The target was an ABC-type transport auxiliary lipoprotein component domain-containing protein from Hyphomicrobiales, or possibly one domain of it.

Target sequence: MTKGLDIVFQSLDSEYVLARVIWREQDSGGGTVTLEIPVRNSAAAPKSTEQLKADARALAIRFARAFADTIQD

Starting minibinder sequence: HENEVRIEVVATIPLISPAGEEEEDADDLVEMRFTLTLPRSKLRLARLLMRALVRALASRGGEVTARLRARGRVFRLVRRPDGTEEETQ

Modelled complex:
């Protein structure tokens, strides 16, 4: 269970679903970060909900890592 | 709202594999969108984050457009595939 983090899916087309990864700061002075990432999900070989969540989480981590590396430089 | 700073970044870049491997069709471009909302008191941080995010996404070779909205003012930053960067208010 991930506190303050939600992943919501929305139809995009026959090859992709849109993963909306939402993080909300719960304390005072907080903010919201929303990342919308296309995740491959072909209608010909559809992924399970569990696989889609795993793909979306992996992609979000990759972008978060790249962002952190950029700030450190 | 007036107490918020909103950053929207749109990038048209090659698809990134969840596992980090090259995708089968590495030439395929997809649109990715980042939206950040921060308290207005963090405007300076928001501008730094906008620039960092644009640079991180542009390293993938696509065009990245970012807009920061605060109190009705819009700051726009575009980074093109040839590496040029344009900033306007």
């Amino acid at each position: 269970m991930t506190k303050g983090l939600d992943i919501v899916f929305q139809s995009l087309d026959s090859e992709y679903v849109l993963a909306r990864v939402i993080w909300r700061e719960q304390d005072s002075g907080g903010g919201t970060v929303t990342l919308e990432i296309p995740v491959r999900n072909s209608a010909a070989a559809p992924k399970s909900t569990e696989q889609l969540k795993a793909d979306a989480r992996a992609l979000a981590i990759r972008f978060a890592r790249a962002f952190a590396d950029t700030i450190q430089d | 709202h007036e107490n918020e700073v909103r950053i929207e970044v749109v990038a048209t870049i090659p698809l990134i594999s969840p596992a980090g491997e090259e995708e089968e069709d590495a030439d395929d471009l997809v649109e990715m969108r980042f939206t950040l909302t921060l308290p207005r008191s963090k405007l300076r941080l928001a501008r730094l984050l906008m620039r960092a995010l644009v640079r991180a996404l542009a390293s993938r070779g696509g065009e990245v457009t970012a807009r920061l909205r605060a109190r009705g003012r819009v700051f726009r930053l575009v980074r093109r595939p040839d590496g040029t960067e344009e900033e306007t208010q």

Every structure and outcome here reflects a computed view of the interface, not a laboratory measurement.

## Trial 1: Thr37Leu

The mutation Thr37Leu fell in the binder's second strand. The starting design, which served as the running best, could not be placed reliably on the target, so neither Thr37 nor any other residue had assignable contacts. Swapped into the running best, Thr37Leu left predicted binding about the same and was not kept. Leu37 formed a backbone hydrogen bond with target Thr32, a main-chain interaction that does not in itself call for leucine.

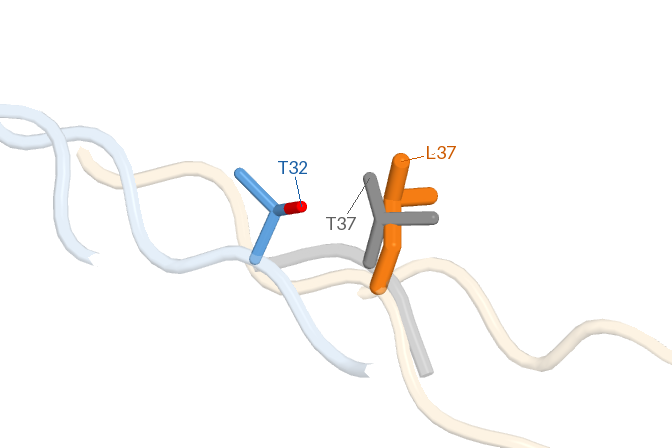
Thr37Leu beside target Thr32, with the old side chain in gray, the new one in orange and the target in blue. In every panel, a dashed line is a polar contact in that particular model; the description keeps to bonds found in a majority of the models.

## Trial 2: Pro18Leu

Pro18Leu replaced a rigid loop proline, whose partners were unknown, with a more flexible hydrophobic residue. It yielded a binder predicted to grip the target about as firmly as the running best, and Pro18 stayed. The binder's placement remained uncertain, leaving no contacts to interpret.

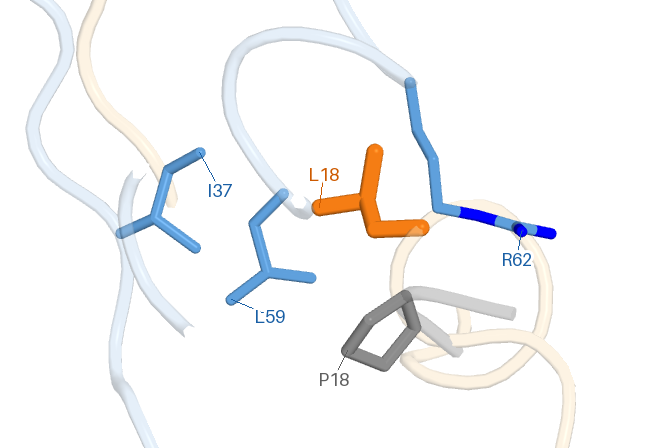
Pro18Leu with target Ile37, Leu59 and Arg62, the old binder laid onto the new pose.

## Trial 3: Gly20Asn and Leu53Gln

Gly20Asn added a side chain in a binder loop, and Leu53Gln made a position in the first helix polar. Neither old residue had defined contacts. The predicted verdict for the pair was worsened binding, and both were dropped. This variant also lacked a dependable placement. Losing a hydrophobic helix residue or a flexible glycine may have been costly, but the trial could not separate the two.

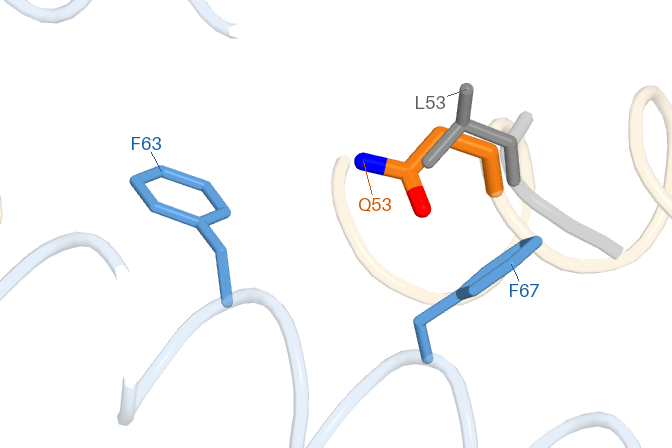
Leu53Gln with target Phe63 and Phe67.

## Trial 4: Leu49Tyr and Ala52Glu

Leu49Tyr and Ala52Glu put an aromatic ring and a negative charge about a turn apart on the binder's first helix, at positions with no established partners. Relative to the running best, the variant was expected to bind about the same, so neither mutation was retained. The modelled complex was too uncertain to show what either side chain did.

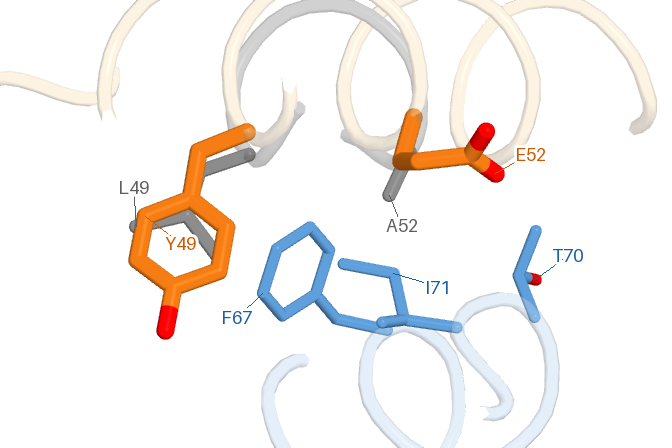
Leu49Tyr and Ala52Glu with target Phe67, Thr70 and Ile71.

## Trial 5: Pro18Trp and Thr35Val

Pro18Trp brought a bulky aromatic group into the binder's loop, while Thr35Val exchanged a hydroxyl for a methyl group in its second strand. What the old residues touched was unresolved. Together the mutations rendered the binder neither more nor less potent in predicted binding, and were set aside. The added hydrophobic surface did not settle it into a clear position.

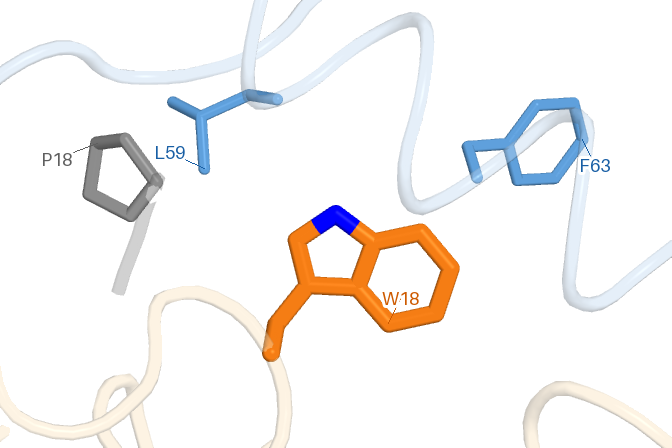
Pro18Trp with target Leu59 and Phe63, the old binder superimposed on the new pose.

## Trial 6: Thr35Lys

Thr35Lys placed a long, positively charged side chain on the binder's second strand, where threonine had no known partner. With this mutation, the predicted complex stayed about as strong as before, and Thr35 was retained. Lys35 made a backbone hydrogen bond with target Thr34 and a salt bridge with target Glu36. Surface charge pairs often gain little over contact with water, which may explain the lack of benefit.

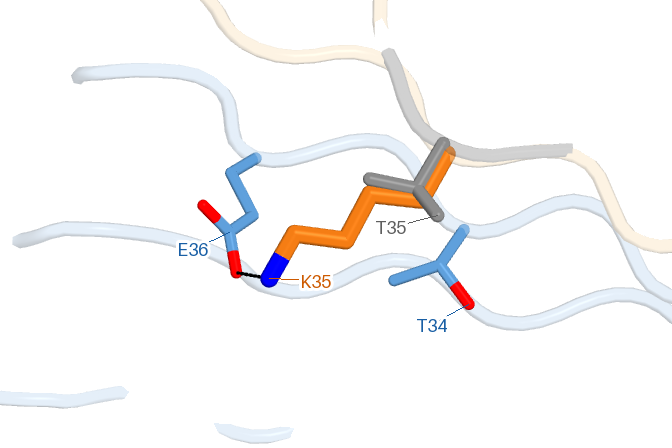
Thr35Lys with target Thr34 and Glu36.

## Trial 7: Glu23Asp

Glu23Asp shortened an acidic side chain in the binder's loop, its contacts still undetermined. Introduced into the running best, the mutation did not appreciably alter computed binding and was not carried forward. The charge was conserved, but no trustworthy arrangement emerged to show whether Asp23 used it.

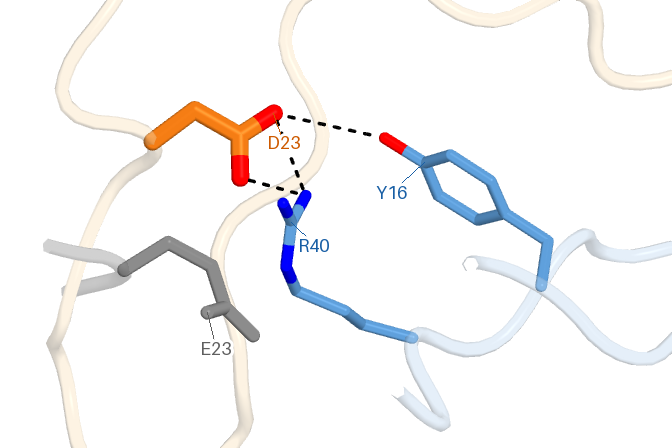
Glu23Asp with target Tyr16 and Arg40, the old binder overlaid on the new pose.

## Trial 8: Pro39Asn and Leu57Ile

Pro39Asn put a polar amide in the binder's second strand, and Leu57Ile moved a side-chain branch closer to the backbone of its first helix. Neither original residue could be matched to a target partner. The resulting binder was predicted to hold the target about as firmly as the running best, which stood. Its docking stayed ambiguous and offered no explanation.

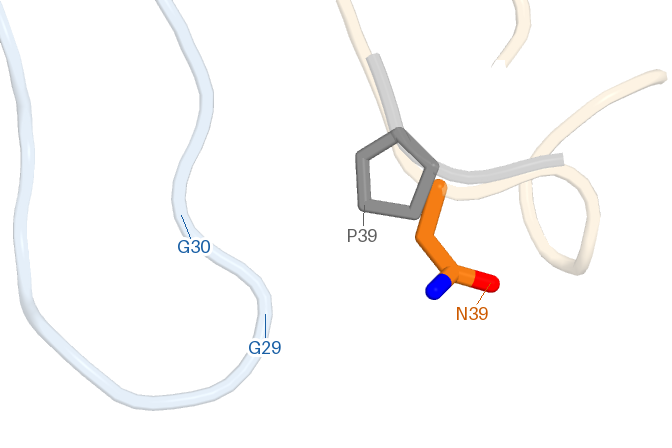
Pro39Asn with target Gly29 and Gly30.

## Trial 9: Phe34Asn

Phe34Asn traded a large aromatic residue in the binder's second strand, with no assignable contacts, for a small polar one. The computed verdict was steady binding, and the mutation was not adopted. Neither design sat reliably on the target, so there may have been little interface to lose.

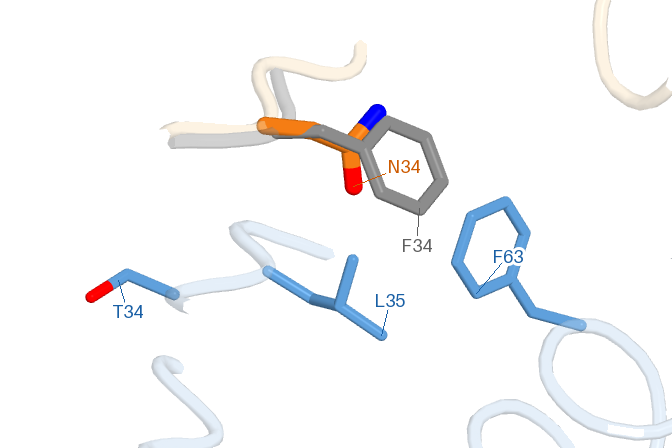
Phe34Asn with target Thr34, Leu35 and Phe63.

## Trial 10: Ala19Leu

Ala19Leu enlarged a binder loop residue that had no identified partner. Relative to the running best, predicted binding was much the same, and Ala19 stayed. Leu19 only grazed target Arg62, probably burying too little surface to matter.

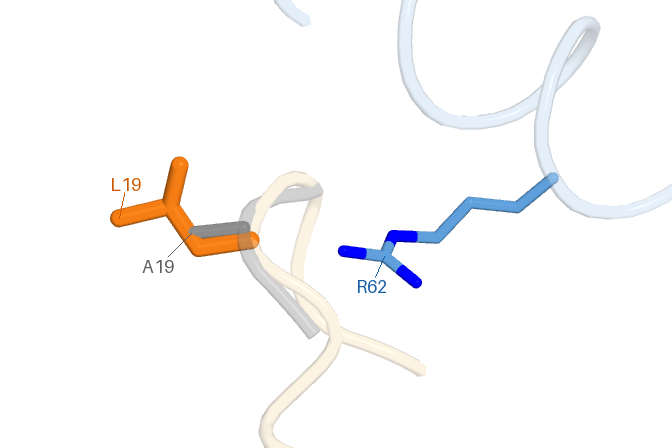
Ala19Leu with target Arg62.

## Trial 11: Leu15Tyr and Leu53Ser

Leu15Tyr introduced an aromatic ring bearing a hydroxyl into the binder's loop, and Leu53Ser put a small polar residue in its first helix. Neither leucine had defined contacts. The pair rendered the binder far more potent in predicted binding, and this variant became the running best.

Tyr15 rested against target Tyr16 and Arg40 and hydrogen-bonded to the backbone of that arginine, while Ser53 lay against target Phe67. Tyrosine offers both a flat packing surface and a hydrogen-bonding group, so it plausibly anchored the loop in a way leucine could not. Because the mutations came together, however, this trial could credit neither alone.

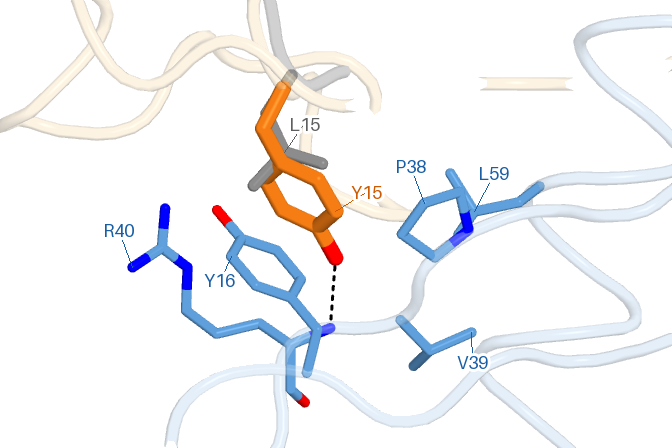
Leu15Tyr with target Tyr16, Pro38, Val39, Arg40 and Leu59.

## Trial 12: Arg33Lys

Arg33Lys exchanged one positive residue for another in the binder's second strand. Arg33 had engaged target Glu36 through a backbone hydrogen bond, packing and a salt bridge. After the mutation, the modelled complex remained about as strong, and Arg33 was kept.

Lys33 preserved the backbone bond and the packing but not the salt bridge, and binder Ala56 lost its contact with target Ala66. As with Thr35Lys, a charge pair with target Glu36 appeared to count for little.

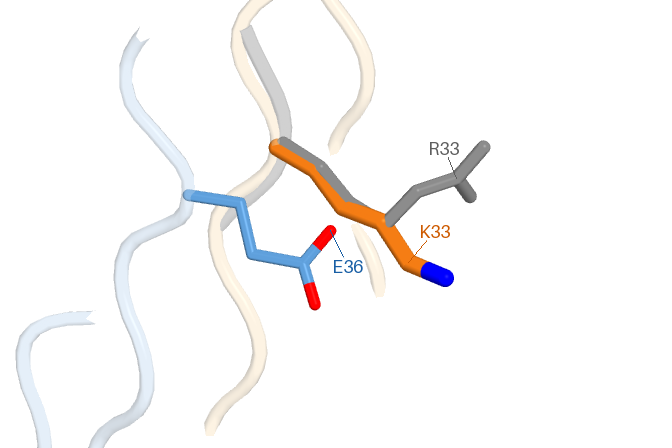
Arg33Lys with target Glu36.

## Trial 13: Phe34Val and Arg60Phe

Phe34Val removed an aromatic ring from the binder's second strand, and Arg60Phe added one to its first helix. Phe34 had touched target Val33, Phe63 and Phe67, whereas Arg60 had made no consistent contact. Swapped into the running best, the two mutations boosted predicted binding, and both were carried forward.

Val34 touched only target Phe63, and Phe60 settled against target Arg62 and Phe63. Elsewhere, binder Ile16 met target Arg62, binder Ala56 met target Phe63, and binder Asp25 formed a salt bridge with target Arg40. Binder Met32 and Ser53 lost their packing against target Phe63 and Phe67, respectively. The smaller strand residue may have let the surfaces fit differently, while phenylalanine may have suited the target helix better than a positive charge near its Arg62. Neither effect was tested alone.

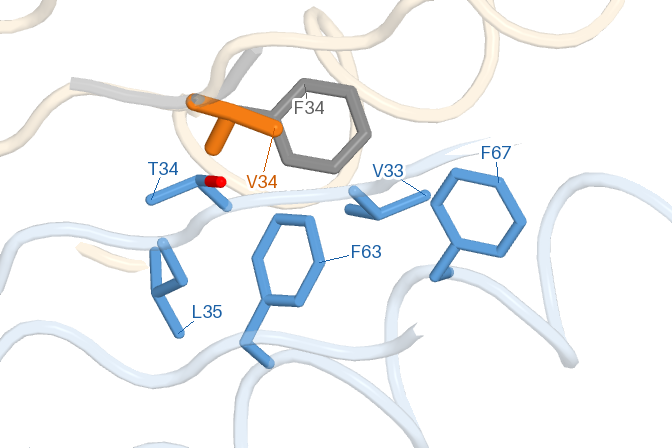
Phe34Val with target Val33, Thr34, Leu35, Phe63 and Phe67.

## Trial 14: Val34Leu

Val34Leu lengthened the binder strand residue that had been resting on target Phe63. It yielded a binder expected to grip the target about as firmly as the running best, so Val34 stayed.

Leu34 reached target Leu35 as well as Phe63. Meanwhile, the salt bridge from binder Asp25 to target Arg40 disappeared, as did a contact between binder Pro39 and target Gly29. The gains and losses may have cancelled, or the position may simply have accepted either aliphatic residue.

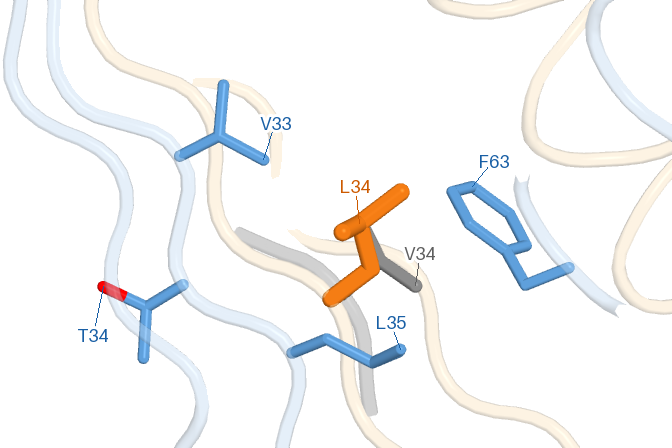
Val34Leu with target Val33, Thr34, Leu35 and Phe63.

## Trial 15: Ser53Leu

Ser53Leu returned the starting residue to the binder's first helix, where serine had only brushed target Phe63 and Phe67. The predicted verdict was improved binding, and the variant became the running best.

Leu53 packed against both rings. Binder Met32 regained target Phe63, binder Ile16 reached target Leu59, and binder Ser17 made a backbone hydrogen bond to target Arg62. Contacts from binder Leu36 to target Val33 and from binder Ala56 to target Phe63 were lost. Leucine probably covered the aromatic patch better than the short, polar serine. That reading fitted the poorer prediction for the variant containing Leu53Gln, and suggested that the large gain in trial 11 had come from Tyr15 despite Ser53.

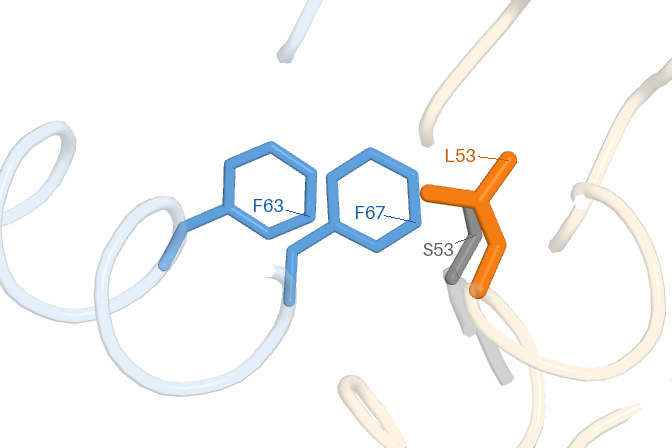
Ser53Leu with target Phe63 and Phe67.

## Trial 16: Glu23Ser

Glu23Ser removed a negative charge from the binder's loop, where Glu23 had formed a salt bridge with target Arg40. Relative to the running best, the variant was predicted to bind about the same, and it was not kept. Ser23 made no persistent contact with the target. The bridge was perhaps dispensable because binder Asp28 also paired with that arginine in the running best.

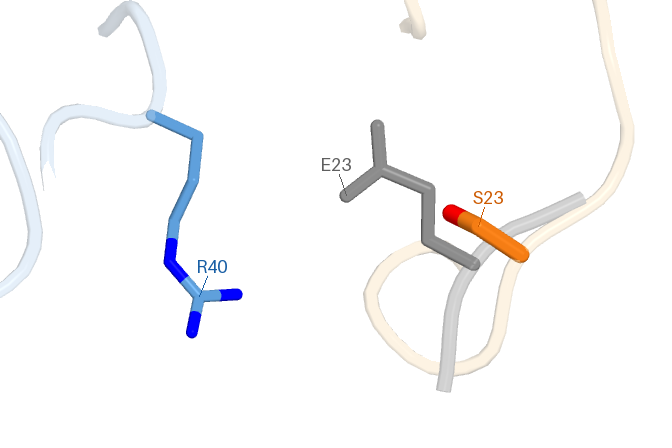
Glu23Ser with target Arg40.

## The overall best design

The design from trial 15 ranked best, with far better predicted binding than the start and a confidently modelled interface. It differed from the start by Leu15Tyr, Phe34Val and Arg60Phe.

Final sequence: HENEVRIEVVATIPYISPAGEEEEDADDLVEMRVTLTLPRSKLRLARLLMRALVRALASFGGEVTARLRARGRVFRLVRRPDGTEEETQ

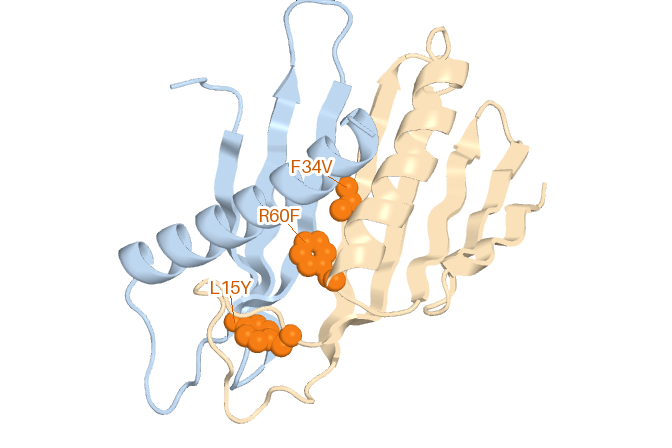
The whole final complex, with the target in pale blue, the binder in pale orange and the side chains that differ from the start as orange spheres.

## What the target wants from a binder

The predictions favored hydrophobic cover for the target helix around Phe63 and Phe67. The clearest evidence was at binder position 53, where leucine outranked serine in a single mutation. Around it, binder Met32, Val34 and Leu57 met target Phe63, and binder Leu49, Ala52 and Ala56 met target Phe67. Binder Val34 and Phe60 were favored as a pair, with Phe60 lying against target Ala66 in the final model, and leucine served about equally well at position 34.

In the binder's loop, the predictions favored designs with tyrosine at position 15, although its individual contribution was inferred. It packed against target Tyr16, Val39 and Arg40 and hydrogen-bonded to the Arg40 backbone. Nearby, the nonpolar binder residues Ile16 and Pro18 covered target Leu59.

Along the second strand, binder Arg33, Thr35 and Thr37 paired backbone to backbone with target Glu36, Thr34 and Thr32, and none of the replacements tried there improved predicted binding. Individual salt bridges to target Glu36 or Arg40 seemed to matter little. Overall, the predictions favored keeping the strand pairing, the loop tyrosine and the hydrophobic helix face, while avoiding polar residues at binder position 53 and reliance on surface charge pairs.